# Nanobody variants against a HicB family antitoxin

The target was a bacterial HicB family antitoxin from a type II toxin-antitoxin system, possibly a single domain of it.

Target sequence: MKLPKLTAVIEKEGKWYVATCPELGVASQGRTDEEAEAMLQEAVELLLEEADEAEVRRRLDRGVKVKRLELVHA

Starting nanobody (VHH) sequence: QVQLVESGGGLVQPGGSLRLSCAASGFTFSLKYIIWVRQAPGKGPEWIAYISPDGGTYRDDSTKGRFTISRDNAKNTLYLQMTSLKPEDTALYYCARGASTPLRDFYRGPGTQVTVSS

Predicted structure:
Amino acid sequence: MKLPKLTAVIEKEGKWYVATCPELGVASQGRTDEEAEAMLQEAVELLLEEADEAEVRRRLDRGVKVKRLELVHA
Amino acid sequence: QVQLVESGGGLVQPGGSLRLSCAASGFTFSLKYIIWVRQAPGKGPEWIAYISPDGGTYRDDSTKGRFTISRDNAKNTLYLQMTSLKPEDTALYYCARGASTPLRDFYRGPGTQVTVSS
């Protein structure tokens, strides 16, 4: 098992929910947020199954970092 | 290896009907989302229908109820029944898995051309 933690970012764009995995640069969509997440998960799995290791590493080596932004108030 | 092969396209008059087929292999057909996508020259790809693993279906409003998606799990085949075809339905039609926008990350067939013209 060589997968790092991966992130799904889901937003509504018009009639579609769009889901993005920033670490791998993969996106998909669906009619609900649940469908968009499921479609993204299938797209990521397909990428990992069908792409060669060099392509997956190239995507991961982009160095995408996902952090929670903490706002500091006095 | 995932493989999708479409058939059933052709030249048809406005108002006509066509049934497209998508023969699938290399994966567990009944457990995946499978999408019908069309692309007209100079335009982006358009998701027009899909079927979920649990059998739920979606059809885009742009087809206005003229298209019906179905599948035959015993034959590993997805269908798109098109009726009341219009010139604006002219496009390359293909089925896909793992859809992405931009669509380089999804697995698709080569497509079947549908041309609606007098």
């Amino acid at each position: 098992m060589k997968l790092p933690k991966l992130t799904a970012v889901i937003e509504k764009e018009g009639k579609w929910y769009v889901a993005t995995c920033p670490e791998l640069g993969v996106a998909s969509q669906g009619r609900t947020d649940e469908e968009a997440e499921a479609m993204l998960q299938e797209a990521v799995e397909l990428l990992l199954e069908e792409a060669d290791e060099a392509e997956v590493r190239r995507r991961l080596d982009r160095g995408v970092k996902v952090k929670r932004l903490e706002l500091v108030h006095a | 290896q995932v493989q999708l092969v479409e058939s059933g396209g052709g030249l048809v008059q406005p108002g006509g009907s066509l049934r497209l087929s998508c023969a699938a292999s290399g994966f567990t057909f009944s457990l995946k989302y499978i999408i019908w996508v069309r692309q007209a020259p100079g335009k982006g790809p358009e998701w027009i229908a899909y079927i979920s693993p649990d059998g739920g279906t979606y059809r885009d409003d742009s087809t206005k109820g003229r298209f019906t998606i179905s599948r035959d799990n015993a034959k590993n085949t997805l269908y798109l029944q098109m009726t009341s075809l219009k010139p604006e339905d002219t496009a390359l039609y293909y089925c896909a898995r793992g859809a992405s926008t931009p669509l380089r990350d999804f697995y698709r067939g080569p497509g079947t051309q549908v041309t609606v013209s007098s």

The site on the target combined strands, including W16 and G25 to G30, with a helical face running from E35 through M39, E42 and L46 to E50. Numbering is sequential along each chain and follows no antibody scheme. All structures and binding changes were computed by a prediction model, not measured. Each variant carried nanobody mutations and was compared with its parent, the best design up to that point.

## 1. Y50L, G98A, D105A

Y50 in CDR2 lay against target W16, R31, E35 and M39, hydrogen bonding to E35 and the R31 backbone. In CDR3, G98 grazed the target helix and D105 formed a salt bridge with target R59. The predicted effect on binding was a large impairment. The model could not place the variant reliably. Leucine lacks tyrosine's ring and hydroxyl, which made Y50L a plausible cause, though it was not isolated.

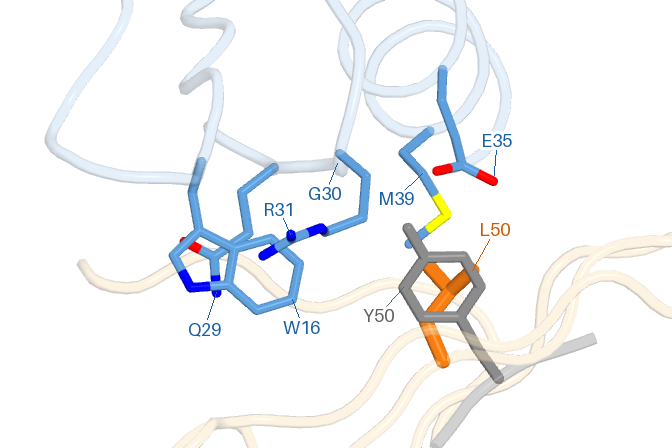
Y50L, with the old side chain in gray, the new one in orange, and target residues including W16, R31, E35 and M39 in blue. Each close-up shows one of several predicted models, with close polar atoms joined by dashes; the text counts only contacts that most of the models share.

## 2. L31K, S100I, Y107W

L31 in CDR1 only brushed target E42. In CDR3, S100 made slight contact with target A27 and S28, while Y107 rested on target L46 and E50. The prediction made this variant a winner by a wide margin, and it became the parent.

I100 covered target A27 to Q29 and formed a backbone-to-backbone hydrogen bond with A27. Isoleucine favors an extended backbone, which may have helped it pair with the strand. W107 met target L46 and L47, while K31 stayed peripheral. The D105 salt bridge disappeared, suggesting it was dispensable.

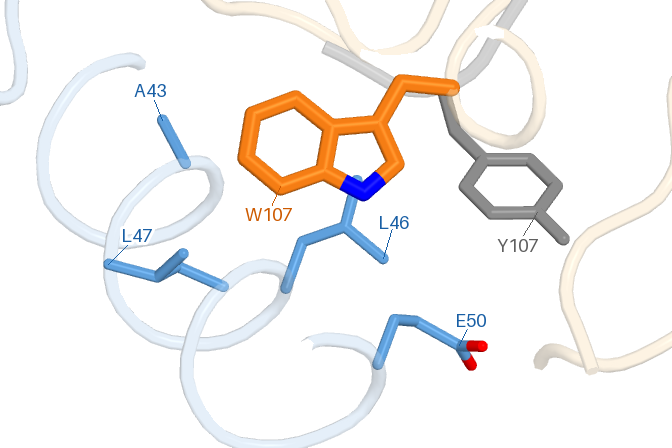
Y107W beside target A43, L46, L47 and E50.

## 3. Y33W, G98P, T101V

Y33 in CDR1 contacted target A38, M39 and E42. In CDR3, the G98 backbone hydrogen bonded to target S28, and T101 skimmed target G25 to A27. Against the parent, modelled binding was stronger, and all three mutations were kept.

W33 also reached target E35. P98 retained the backbone bond and added packing against target M39 and E42, while V101 paired its backbone with target A27. A broader aromatic ring and a stiffer loop may both have contributed.

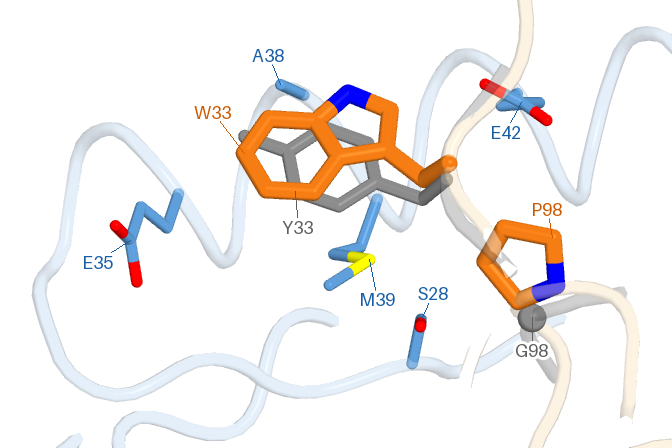
Y33W and G98P with target S28, E35, A38, M39 and E42.

## 4. W33Y, W107Q

W33 spanned the target helix from E35 to E42, and W107 covered target L46, L47 and E50, hydrogen bonding to E50. What this variant did to predicted binding was reduce it. Y33 fell short of target E35, Q107 hardly reached target L46, and binder R97 lost its salt bridge to target E42. Reduced coverage of the helix was the likely cost.

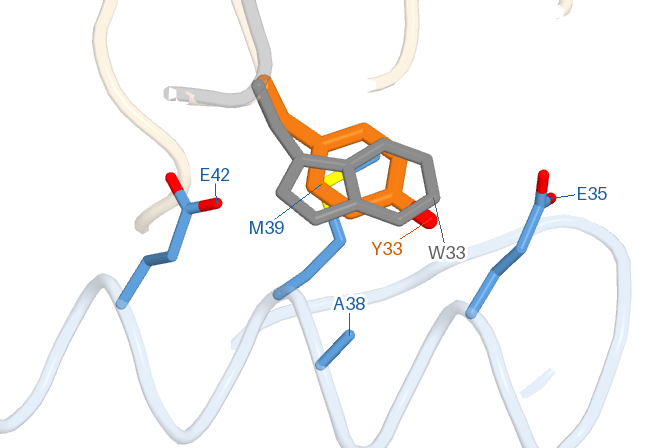
W33Y against target E35, A38, M39 and E42.

## 5. R97K, I100L, W107S

R97 in CDR3 paired with target E42 and leaned on L46. I100 lay along the target strand, and W107 covered target L46, L47 and E50. Binding was expected to be far weaker than the parent's. No dependable pose emerged. Serine removed a large nonpolar surface, although the subtler changes in reach at 97 and branching at 100 could also have mattered.

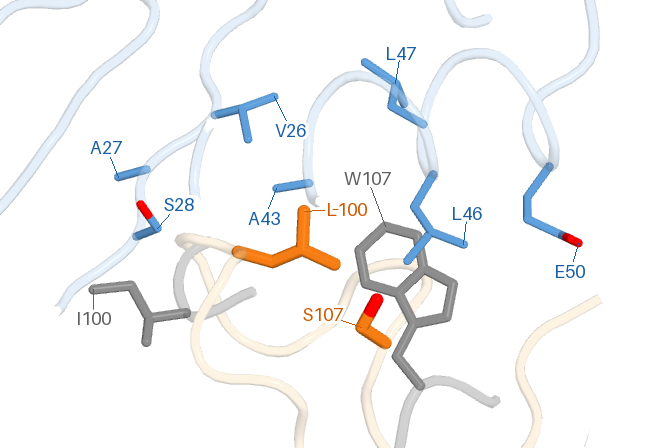
I100L and W107S near target A27, S28, L46, L47 and E50.

## 6. Y58F, P102A

Y58 in CDR2 sat against target W16 and R31, with a hydrogen bond to R31. P102 in CDR3 touched target V26. The variant bound much worse in the model.

F58 kept only its packing against target R31, and A102 had no stable contact. Binder R97 switched from target E42 to E49, and the V101 backbone bond was lost. The missing hydroxyl or a looser loop may have let the interface shift.

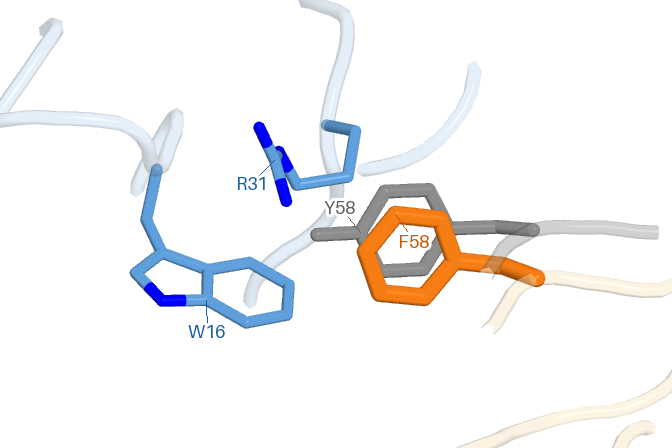
Y58F next to target W16 and R31.

## 7. K32Y, V101T, R104A

K32 in CDR1 rested on target E42, and V101 paired with the target A27 backbone. R104 in CDR3 formed a salt bridge with target E55 but lay near the like charge of target R59. The computed verdict was a severe impairment. The binding mode was too uncertain for contacts to explain it.

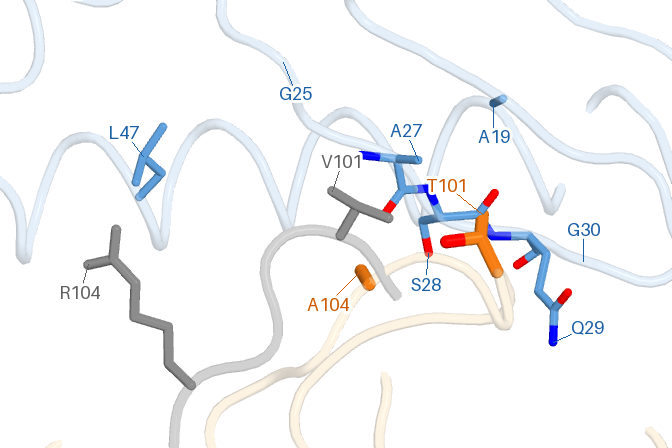
V101T and R104A laid onto the parent's pose, with target residues including G25, A27, S28 and L47.

## 8. R104G, W107Y

R104 still lay near both target E55 and R59, and W107 contacted target L46, L47 and E50. This pair was a predicted winner for binding and was carried forward.

G104 made no lasting contact, and Y107 only grazed target L46. Elsewhere, binder L103 gained contact with target A43, F106 with target L46, and the V2 backbone with target E50, while V101 lost its backbone bond. Glycine may have relieved repulsion from target R59 and let CDR3 resettle, but neither mutation was tested alone.

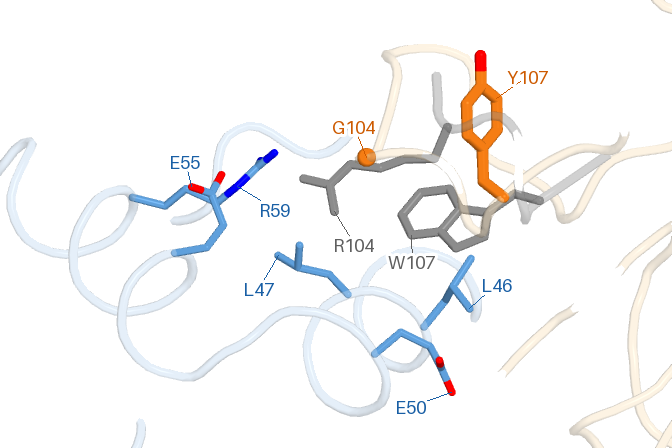
W107Y and R104G with target L46, L47, E50, E55 and R59.

## 9. Y58E, F106G

Y58 engaged target W16 and R31, while F106 in CDR3 covered target L46, E50 and A51. Compared with the parent, predicted binding was far weaker. The model settled on no clear arrangement, plausibly because aromatic packing had been stripped from both ends of the site.

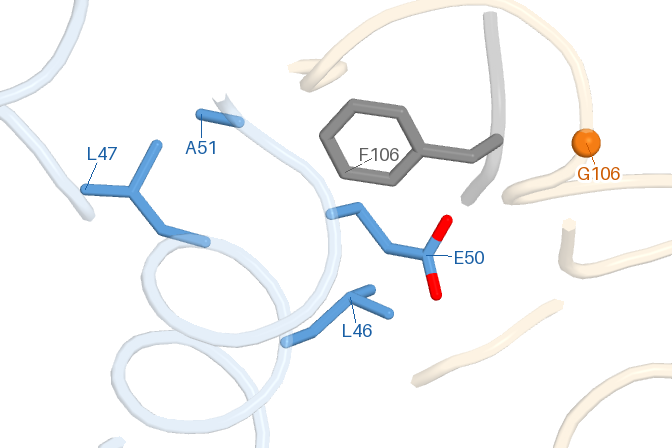
F106G beside target L46, L47, E50 and A51.

## 10. Y50A, I100A, F106W

Y50 nestled among target W16, R31, E35 and M39. I100 followed target A27 to Q29, and F106 lay on target L46, E50 and A51. Expected binding fell far below the parent's. No trustworthy pose resulted. The alanines probably removed important packing, so little could be concluded about tryptophan at 106.

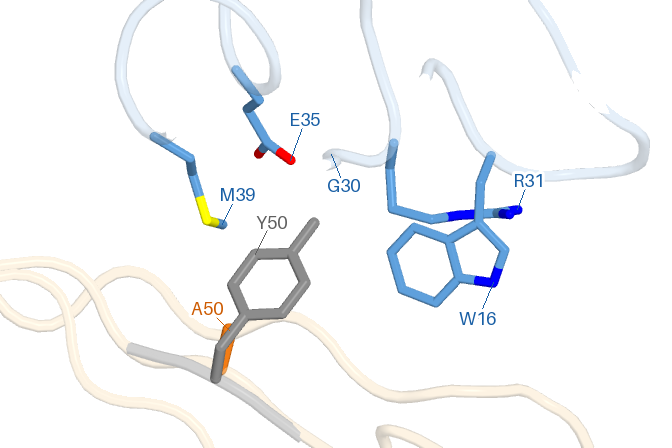
Y50A laid onto the parent's pose, among target W16, G30, R31, E35 and M39.

## 11. A99L, I100Q

A99 in CDR3 lightly touched target A27, S28 and A43, beside the strand contact made by I100. The variant was modelled to bind much worse.

L99 reached target A43 and L46, and Q100 kept the strand contacts while adding a hydrogen bond to target Q29. However, binder L103 left target A43 and F106 left target A51. Leucine may have displaced its neighbors, or glutamine may have been too polar for this spot.

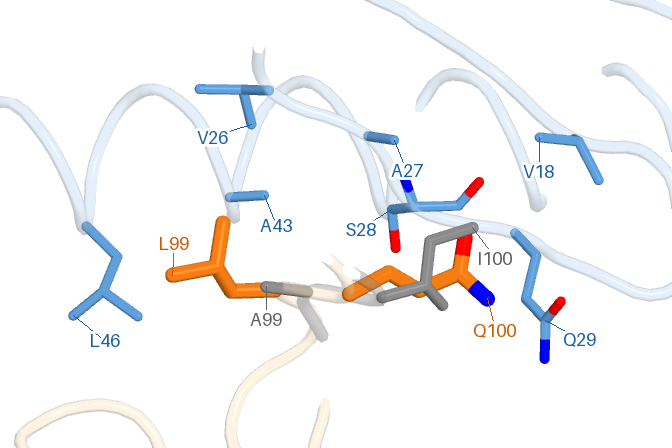
I100Q and A99L with target A27, S28, Q29, A43 and L46.

## 12. K32R, Y58N, I100Q

K32 touched target E42, Y58 held target W16 and R31, and I100 paired with target A27. The effect on computed binding was to reduce it sharply.

R32 formed salt bridges with target E42 and E45, but N58 lost target W16 and the hydrogen bond to R31, and Q100 nearly left the strand. The new charge pairs apparently could not make up for the lost packing and hydrogen bonds.

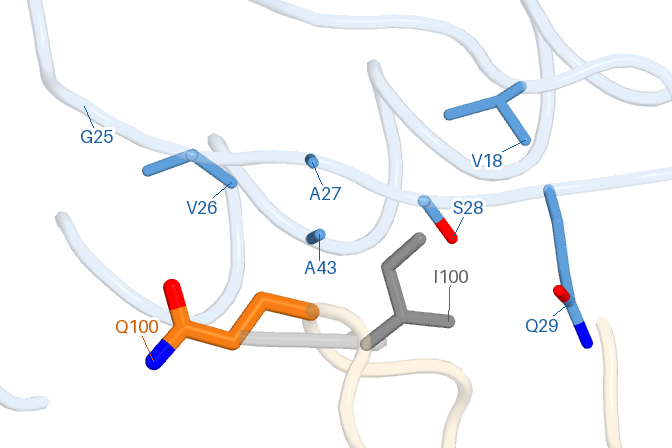
I100Q near target V18, G25 to Q29, and A43.

## 13. I35N, Y58F, F106S

I35 in CDR1 contacted target M39, Y58 met target W16 and R31, and F106 covered target L46, E50 and A51. A major impairment of binding was predicted. The complex could not be modelled with confidence. Polar side chains facing target M39 and L46 were a likely liability, as was losing the Y58 hydroxyl.

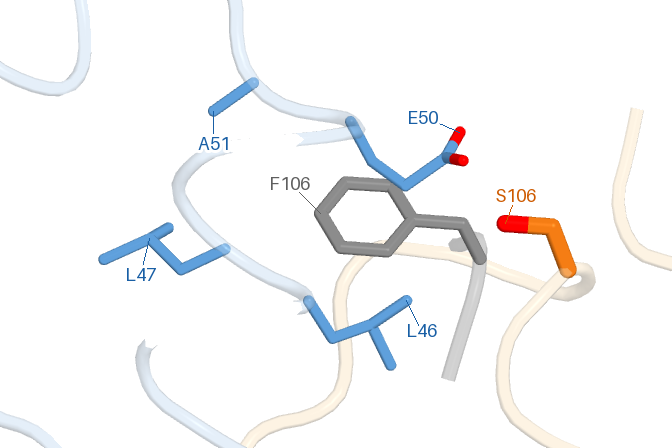
F106S facing target L46, L47, E50 and A51.

## 14. K32G, P98T, F106K

K32 and P98 both lay against target E42, with P98 also contacting target M39 and S28. F106 occupied the patch around target L46. The model rated this variant a loser for binding by a large margin. Its placement was uncertain, but a more flexible backbone and a charge in place of the F106 ring were both possible causes.

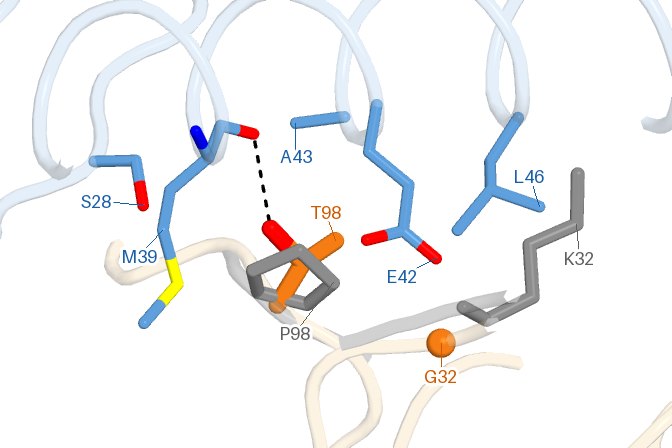
P98T and K32G with target S28, M39, E42, A43 and L46.

## 15. A99W, I100W

A99 sat loosely by target A27, S28 and A43, and I100 ran along target A27 to Q29. Relative to the parent, modelled binding was much weaker.

The tryptophans reached no new target residues. Binder P98 lost its backbone bond to target S28, and F106 lost target A51, although salt bridges appeared elsewhere. The added bulk probably distorted CDR3.

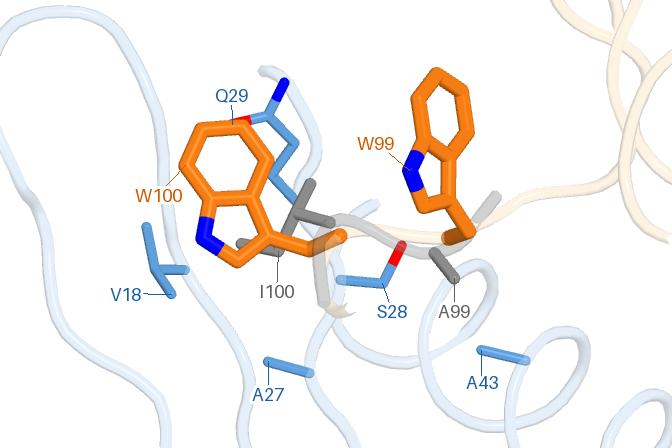
I100W and A99W beside target V18, A27, S28, Q29 and A43.

## 16. P98N, P102Y

P98 linked target S28 on the strand with M39 and E42 on the helix, while P102 only just reached target R59. Binding was expected to be far below the parent's. No reliable pose was found. Replacing both prolines may have removed restraints that shaped CDR3.

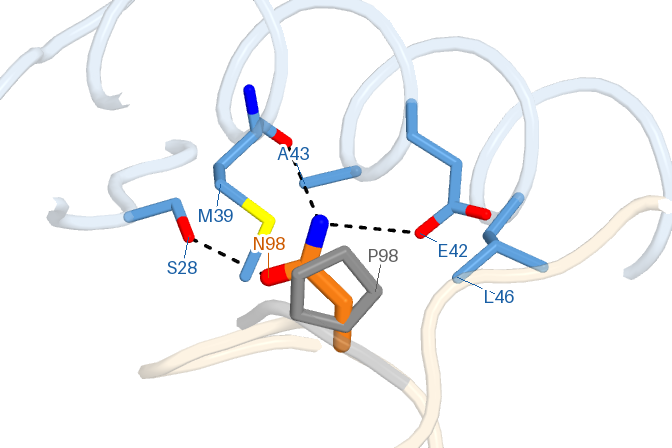
P98N among target S28, M39, E42, A43 and L46.

## The best design and what the predictions favored

Variant 8 was best overall, with a confidently modelled interface and far better predicted binding than the start. It carried L31K, Y33W, G98P, S100I, T101V and R104G, with position 107 back at tyrosine.

Final sequence: QVQLVESGGGLVQPGGSLRLSCAASGFTFSKKWIIWVRQAPGKGPEWIAYISPDGGTYRDDSTKGRFTISRDNAKNTLYLQMTSLKPEDTALYYCARPAIVPLGDFYRGPGTQVTVSS

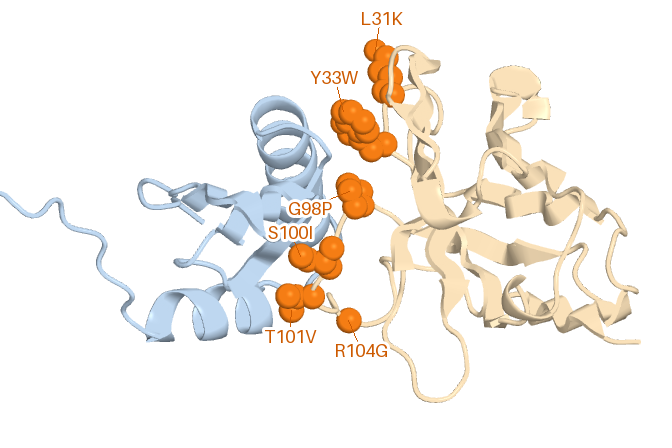
The final complex, with the target in pale blue, the nanobody in pale orange, and side chains that differ from the start as orange spheres.

Every variant combined mutations, so preferences at single positions remain inferences. The predictions favored aromatic coverage of target W16 by binder W47, Y50 and Y58, with both tyrosines also supplying hydrogen bonds. Along the target helix, they favored tryptophan at binder position 33, nonpolar I35 against target M39, R97 paired with target E42, and F106 over target L46. Within CDR3, they favored proline at 98, a small residue at 99 and isoleucine at 100, its backbone paired with target A27. Tyrosine and tryptophan at 107 each appeared in an improved design, and position 104 needed no salt bridge.

The predictions argued against replacing the contacting aromatics with small or polar residues, crowding positions 99 and 100, removing the CDR3 prolines, or trading close packing for extra salt bridges.